Designing a minibinder against a ferritin-like diiron protein

The target is a ferritin-like diiron domain-containing protein from Gammaproteobacteria.

Target sequence: MNTTFKTLENLLHNAIDIHHRAGLLYRSLATSTTDERCHMLLDEMAGKEDQMATLIKEFAERAQPRILNTYLQYTLEENPEDVIAAAAPEGAVTITEIGELGQKLHSYQIGLMEGALREVASGEACELLQDILQLEKAEGRAFTRRADSVYGM

Starting binder sequence: SMTKSEVLEIVFIELLKELEKYKGKSEEEIKKEAIKFLENIREEYGLDDSQIEQLIILAISTMRREKKEAR

Backbone model:
């Protein structure tokens, strides 16, 4: 049974939760790795996930109730818990696998926001989602650049 | 030492406070002032390019909604 969001607020709370869960996954992998580069990358990724959750939370907390109550009726093709579980590596992780994991979860978050935008008419709810999508895209660009130049991924 | 989230929250509050004096200006003008402010404190808080971009997005969005509420 796939998750359906009835309101913008439901979607935003779910997005915050997905970022928190991704951060927890990265910290769990960091505690189990002995490779210093992998540990440093995972710690950085976990911090960025917590930061993104904070950013989305700030948008939600500052939005008017009428915007948050905007009807959405958006059903996910993949539930976030399934995506995270399928993405989690089984065993020792390489720097490449960590990069691929980060890109996979980031792409899922982008897809979540783009899917929500298809279900929302124009207006303030659409503007809010577009702003959040731009937050996600800014993080994705920074991650890709760092992965190429610092970690050789 | 502060976490990335704690830094973001503190800097955002300071940014909004700074931008109060530009209420009524165009979004373009407000964005320019936001960039100036964030670049000035960038090294103090260890801000990277994505954090600066994200803080500007959040600040402009916040001021846009506050402007609509004032009507």
């Amino acid at each position: 049974m796939n998750t359906t969001f009835k309101t913008l607020e439901n979607l935003l709370h779910n997005a915050i939760d997905i970022h928190h869960r991704a951060g927890l996954l990265y910290r769990s992998l960091a505690t189990s790795t002995t490779d210093e580069r992998c540990h440093m990358l995972l710690d950085e990724m976990a911090g960025k996930e917590d930061q993104m959750a904070t950013l989305i939370k700030e948008f939600a907390e500052r939005a008017q109730p009428r915007i948050l109550n905007t009807y959405l009726q958006y059903t996910l093709e993949e539930n976030p818990e399934d995506v995270i579980a399928a993405a989690a590596p089984e065993g020792a992780v390489t720097i490449t696998e960590i990069g691929e994991l980060g890109q996979k979860l980031h792409s899922y978050q982008i897809g979540l926001m783009e899917g929500a935008l298809r279900e929302v008419a124009s207006g303030e709810a659409c503007e809010l989602l577009q702003d959040i999508l731009q937050l996600e895209k800014a993080e994705g660009r920074a991650f890709t650049r760092r992965a190429d130049s610092v970690y050789g991924m | 030492s502060m976490t990335k989230s704690e830094v973001l929250e503190i800097v955002f509050i300071e940014l909004l406070k700074e931008l109060e004096k530009y209420k009524g200006k165009s979004e373009e003008e407000i964005k320019k002032e936001a960039i100036k402010f964030l670049e000035n404190i960038r090294e103090e808080y260890g801000l990277d390019d994505s954090q600066i971009e994200q803080l500007i997005i959040l600040a402009i969005s916040t001021m846009r909604r506050e402007k609509k509420e004032a009507r």

All structures here are computed models, so every effect on binding is a prediction rather than a measurement.

Round 1 changes Leu58 to Ile in the binder's third helix: probably a worse binder, by prediction. Leucine rests against the target's Glu58 and Phe59. Isoleucine keeps both and also reaches the target's Leu55, while the binder's Lys4 loses its salt bridge to the target's Glu44. The local contacts do not explain the decline, and leucine stays.

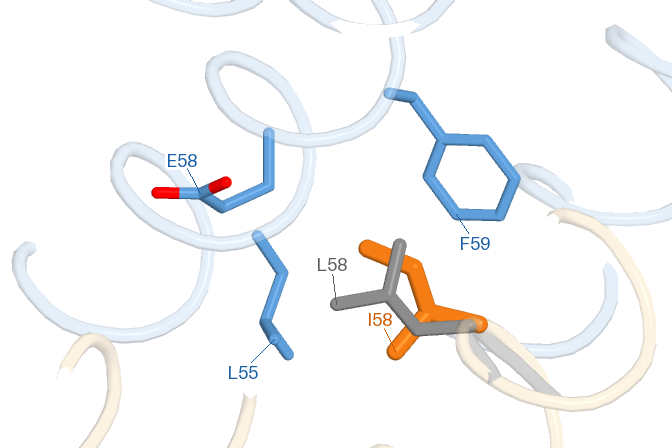
Leu58 to Ile beside target Leu55, Glu58 and Phe59, with the old side chain gray, the new one orange and target residues blue. Only one of the repeated predictions is pictured each time, with dashes for its possible hydrogen bonds; the text counts only contacts that most of the models share.

Round 2 changes Phe12 to Leu in the binder's first helix, and the predicted binding outlook is likely neutral. The ring lies against the target's Arg62, whereas leucine meets the target's Glu58. One contact apparently substitutes for the other, and the starting design remains the current lead.

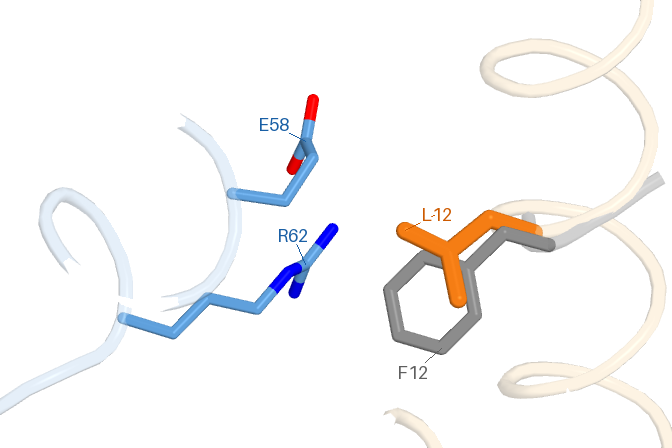
Phe12 to Leu, with target Glu58 and Arg62.

In round 3, relative to the current lead, binder Leu58 to Val seems to disfavor complex formation in the model. Valine keeps the target's Phe59 and trades its Glu58 for Leu55 and Leu135. Like isoleucine, valine branches close to the backbone, which may suit this helix less well in the present sequence. It is not kept.

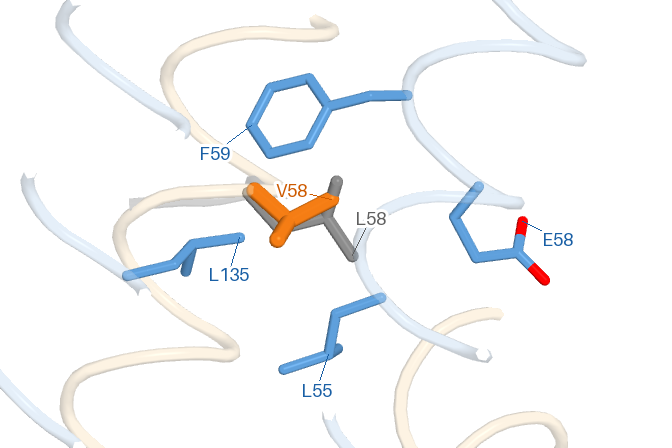
Leu58 to Val, with target Leu55, Glu58, Phe59 and Leu135.

Where round 4 changes Glu9 to Lys in the binder's first helix, predicted affinity climbs. The glutamate touches the target's Thr54 but sits near the like-charged Glu58. Lysine lies along that target glutamate and forms a salt bridge with it, so the gain plausibly comes from turning repulsion into attraction. The binder's Gln54 also gains a hydrogen bond to the target's Glu139. This design becomes the current lead.

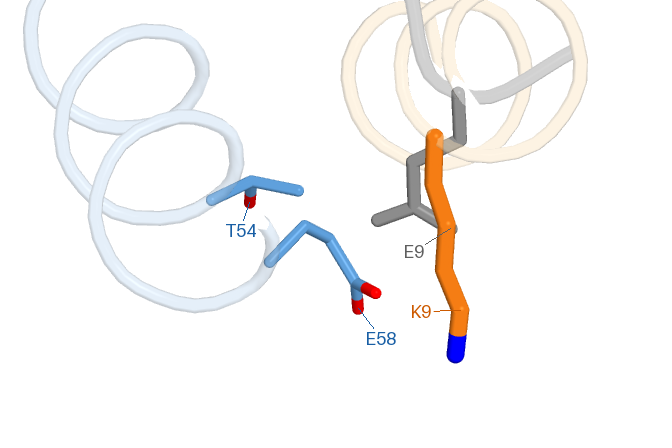
Glu9 to Lys, with target Thr54 and Glu58.

Round 5 changes Leu55 to Phe in the binder's third helix, and if tested it is expected to come out far behind the current lead. The leucine only grazes the target's own Leu55. The ring makes fuller contact there, but the binder's Ser5 loses its hydrogen bonds to the backbone of target Asp50 and Gln51. The added bulk may displace the first helix. The change is dropped.

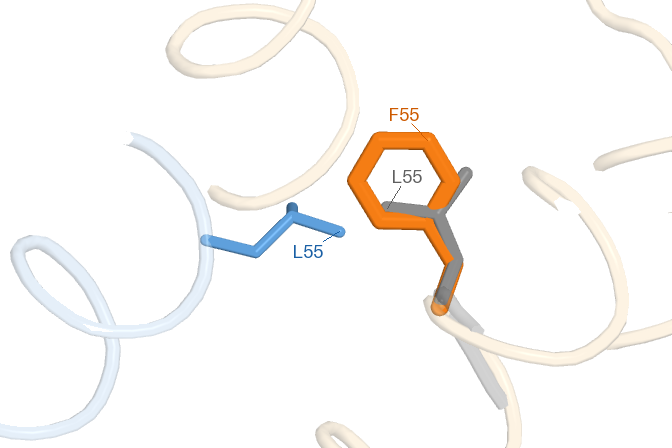
Binder Leu55 to Phe, with target Leu55.

Following binder Leu55 to Tyr in round 6, computed binding is greatly reduced. Tyrosine finds no lasting contact with the target, and the binder's Ser5 loses the same backbone bonds. Leucine is retained, and its shape seems to matter for seating the binder even though it hardly meets the target.

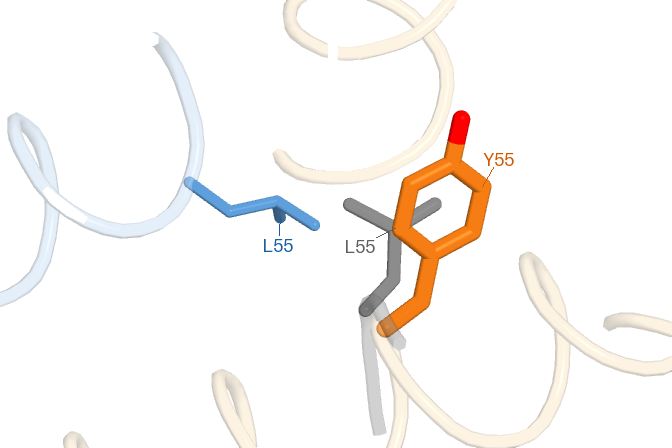
Binder Leu55 to Tyr, with target Leu55.

Round 7 changes Arg65 to Leu in the binder's third helix: probably a neutral change for predicted binding. Arginine leans on the target's Phe59 and Ile67, and leucine on its Ile67, Glu124 and Leu128. The carbon portion of either side chain may be enough for this partly hydrophobic patch. Arginine stays.

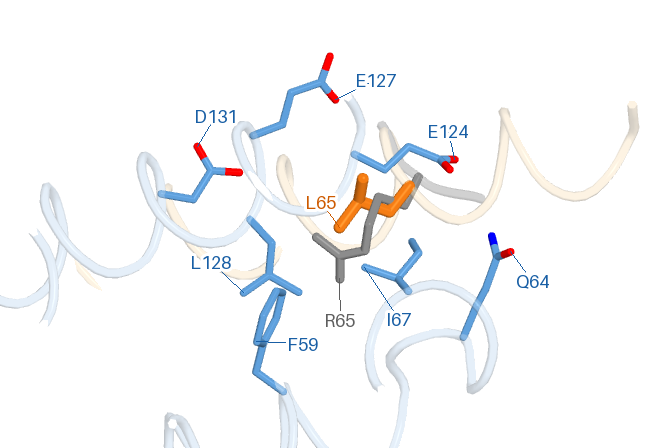
Arg65 to Leu, with target residues including Phe59, Ile67, Glu124 and Leu128.

Round 8 combines Leu8 to Val, Phe12 to Tyr and Ile13 to Trp in the binder's first helix, with a computed binding outlook that is likely neutral. Valine preserves leucine's contacts with target Gln51 and Leu55, and tyrosine adds target Phe59 to the existing Glu58 contact. Where isoleucine only brushes target Arg62, tryptophan rests on it and hydrogen-bonds to target Glu58. The extra contacts bring no net benefit, and the set is not kept.

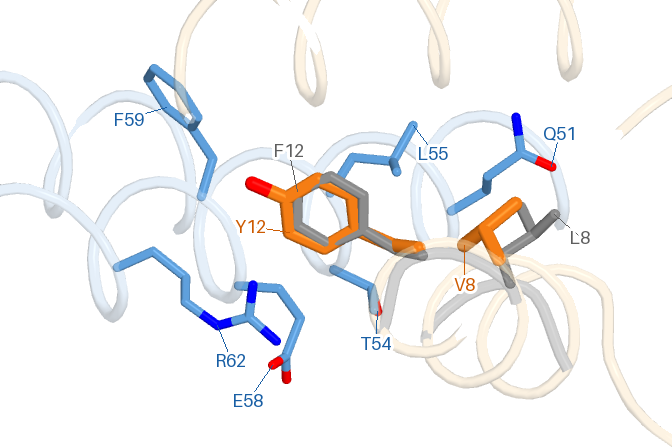
Leu8 to Val and Phe12 to Tyr, with target residues including Gln51, Leu55, Glu58 and Phe59.

In round 9, binder Ile13 to Met, Leu16 to Tyr and Glu53 to Gln together seem to disfavor the modeled complex relative to the current lead. Methionine and tyrosine lose their predecessors' faint contact with target Arg62. In the third helix, glutamine still touches target Ala138 but lacks glutamate's salt bridge to Arg141. The binder's Lys9 also parts from target Glu58. The lost charge pairs may explain the decline, though no single change can be blamed. All are dropped.

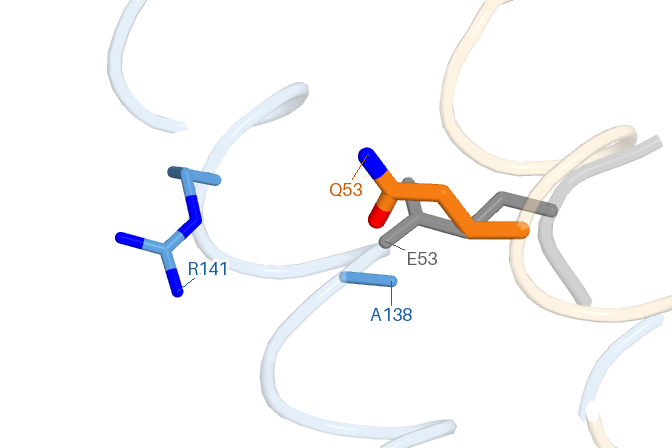
Glu53 to Gln, with target Ala138 and Arg141.

Where round 10 changes Gln54 to His, Ser61 to Gly and Lys68 to Glu in the binder's third helix, predicted affinity rises. Histidine keeps glutamine's contact with target Leu135 and hydrogen bond to Glu139, and now also lies against Glu139, while leaving target Leu55. Glycine gives up serine's hydrogen bond to target Asp131, and the binder's Arg65 gains a salt bridge to that aspartate. Glu68 replaces a salt bridge to target Glu127 with a like charge near Glu124 and Glu127, which looks unfavorable. The histidine packing and new arginine pairing may outweigh this, but the changes cannot be credited separately. All three enter the current lead.

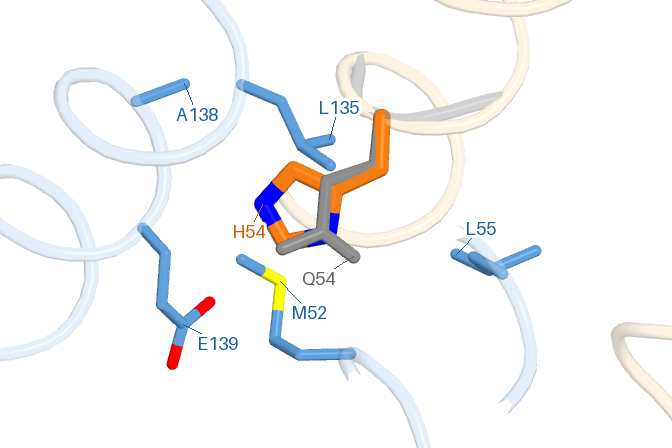
Gln54 to His, with target residues including Leu55, Leu135 and Glu139.

Round 11 changes Glu69 to Ala near the binder's C-terminus, and if tested it is predicted to come out level with the current lead. A salt bridge to target Arg66 gives way to a glancing contact with target Gln64. This peripheral charge pair seems to contribute little. Glutamate stays.

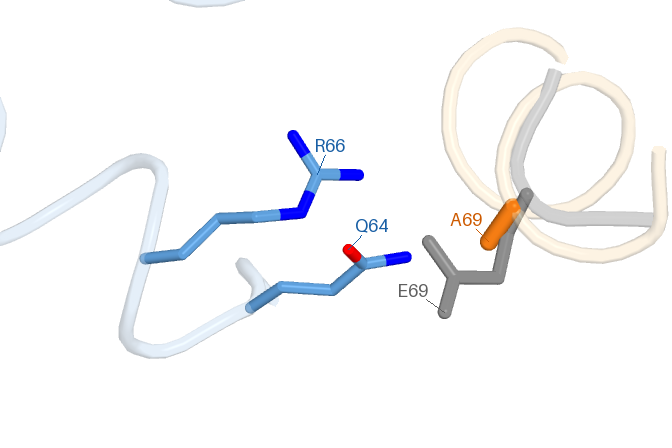
Glu69 to Ala, with target Gln64 and Arg66.

Following binder Leu8 to Phe in round 12, modeled binding is sharply reduced. The ring keeps target Leu55 but loses Gln51, and the binder's Ser5 loses its backbone bonds to target Asp50 and Gln51 along with its Thr54 contact. Since valine is tolerated here within round 8's combination, the likely problem is excess bulk. Leucine is retained.

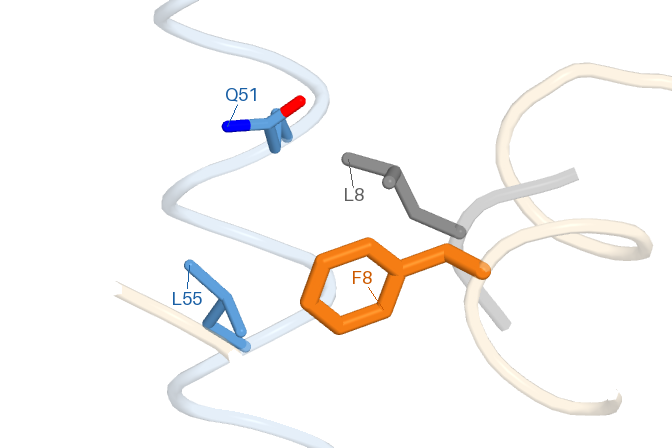
Leu8 to Phe, with target Gln51 and Leu55.

Round 13 changes binder Ile13 to Leu: probably neutral, according to the prediction. Leucine settles more fully against target Arg62 than isoleucine does, but as in round 8, closer contact there brings no overall gain. The current lead is unchanged.

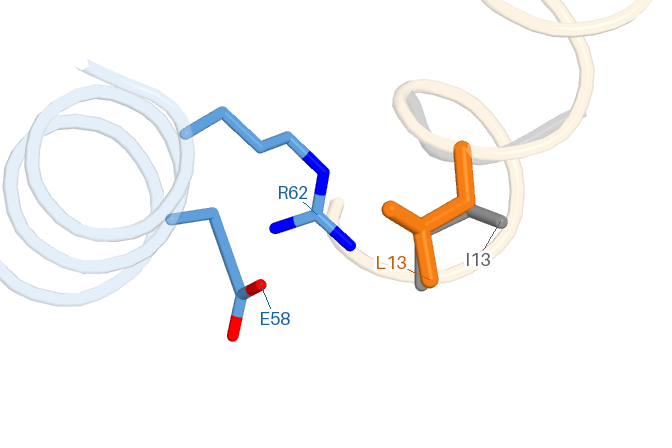
Ile13 to Leu, with target Glu58 and Arg62.

Round 14 changes Lys25 to Ala in a binder loop, and the predicted outlook for binding is likely neutral. Neither side chain holds a contact with the target, which probably explains the indifference. Lysine stays.

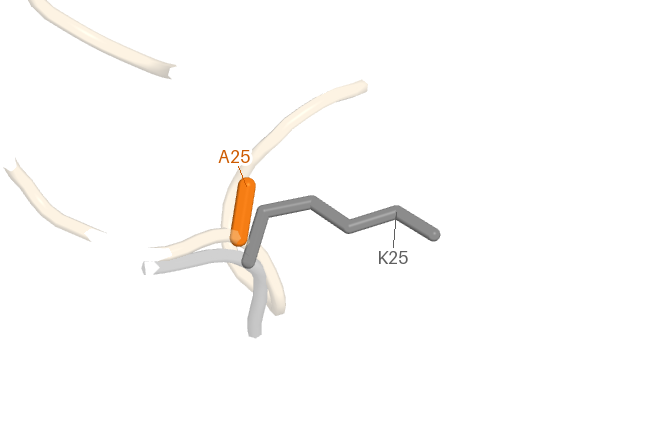
Lys25 to Ala, with no target residue near enough to be drawn.

In round 15, binder Gln51 to Asn, Arg65 to Leu and Glu69 to Ala seem to leave modeled complex formation unaffected relative to the current lead. The shorter amide, in the third helix, still hydrogen-bonds to the target's Gln51. Leucine keeps target Glu124 and Leu128 but loses Ile67 and the Asp131 salt bridge, while alanine trades target Arg66 for Gln64. Neither salt bridge appears essential in this combination, which is not kept.

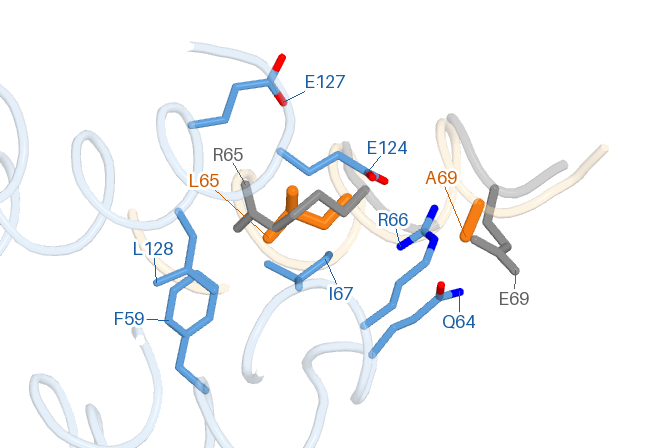
Arg65 to Leu and Glu69 to Ala, with target residues including Gln64, Arg66, Glu124 and Leu128.

Where round 16 makes binder Gln51 to Asn, Leu58 to Val and Glu69 to Ala, computed affinity is preserved. Asparagine and alanine behave as in round 15. Valine holds target Phe59 and Leu135 and loses target Leu55, which the binder's His54 now touches. That may compensate, and the cost of valine seen in round 3 appears to depend on its surroundings. The current lead stands.

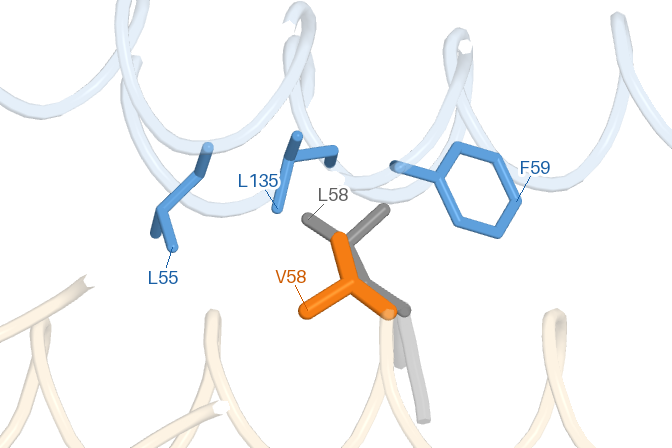
Leu58 to Val, with target Leu55, Phe59 and Leu135.

Round 17 changes Lys4 to Met in the binder's first helix, and if tested it is expected to come out even with the current lead. Both long side chains lie against target Gln51, suggesting that the charge is dispensable here. Lysine stays.

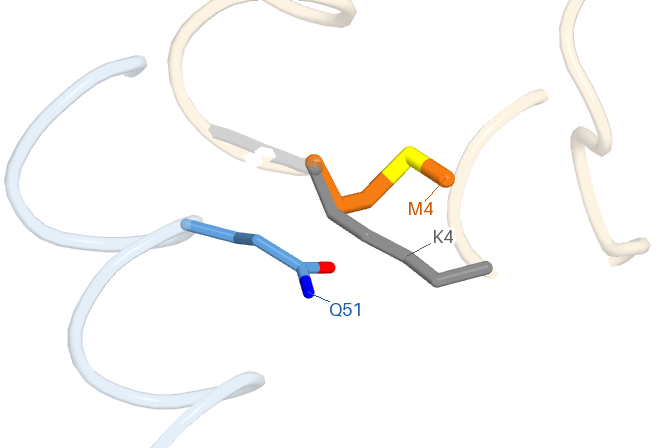
Lys4 to Met, with target Gln51.

Following Glu66 to Leu in the binder's third helix in round 18, predicted binding is essentially unaltered. Glutamate only skims target Gln64 and leucine makes no persistent contact, so there seems little to lose or gain. The change is not kept.

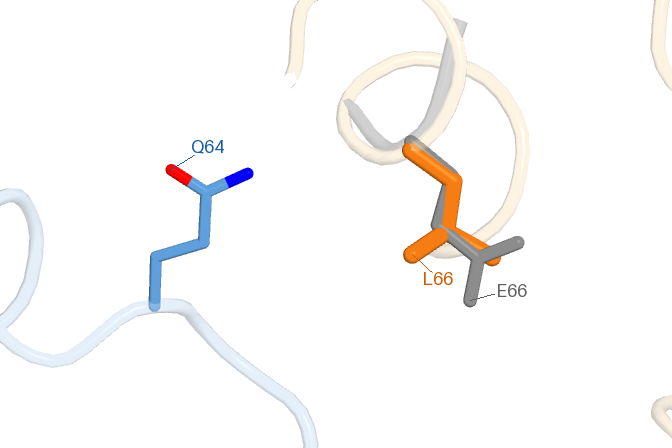
Glu66 to Leu, with target Gln64.

Round 19 combines binder Leu16 to Gln, Leu55 to Asn and Arg64 to Tyr: probably a far worse binder, by prediction. The model cannot place this variant reliably, so its contacts are unknown. In the current lead, both leucines scarcely reach the target, and Arg64 forms a salt bridge with target Asp131. Polar replacements might disturb the binder's own packing, and tyrosine cannot supply the charge, but these causes cannot be separated. The set is dropped.

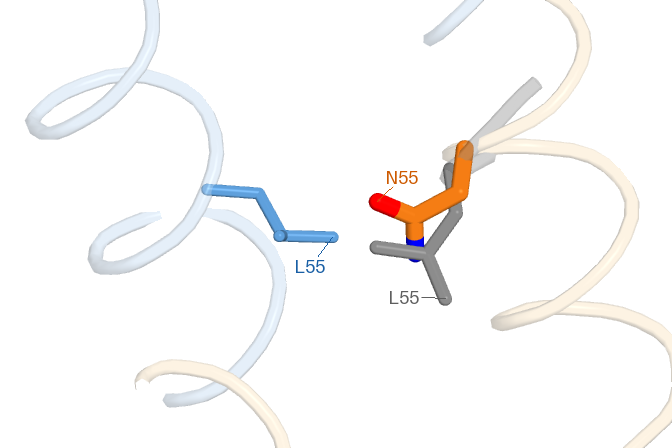
Binder Leu55 to Asn beside target Leu55, with the variant overlaid on the earlier design's pose.

The best design is the one from round 10, carrying Glu9 to Lys, Gln54 to His, Ser61 to Gly and Lys68 to Glu. It is predicted to bind far better than the start, with a confidently modeled interface.

Final binder sequence: SMTKSEVLKIVFIELLKELEKYKGKSEEEIKKEAIKFLENIREEYGLDDSQIEHLIILAIGTMRREKEEAR

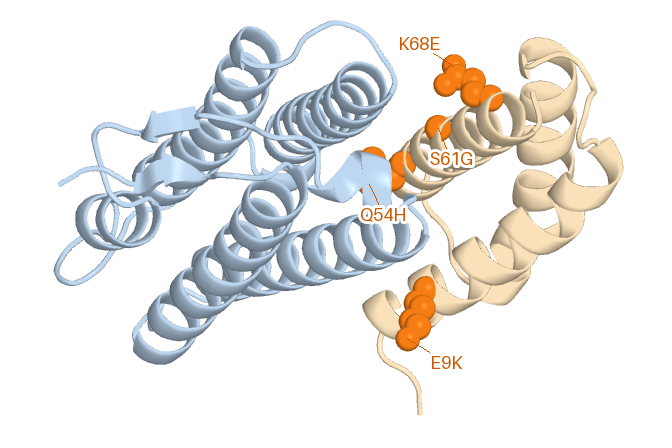
The whole final complex, with the target pale blue, the binder pale orange and side chains that differ from the start as orange spheres.

The predictions favor a binder that covers the target's Leu55, Phe59 and Leu135 with medium-sized aliphatic side chains, here Leu8, Ile57 and Leu58. They also favor keeping the binder's Leu55, and a small hydrogen-bonding Ser5 against the backbone of target Asp50 and Gln51. Aromatic rings at binder positions 8 and 55 are best avoided, as each comes with the loss of those bonds and a large predicted penalty.

Around this center, the clearest preference is a positive charge at binder position 9, facing target Glu58. The best model also pairs binder Asp48 with target Lys48, Glu53 with Arg141, and Arg64 with Asp131, though none is tested alone. His54, against target Leu135 and Glu139, is favored only as part of a set with Gly61 and Glu68. The changes tried singly at binder positions 4, 12, 13, 25, 65, 66 and 69 make little predicted difference, so the models give more weight to central fit and well-placed charge than to added contact at the edges.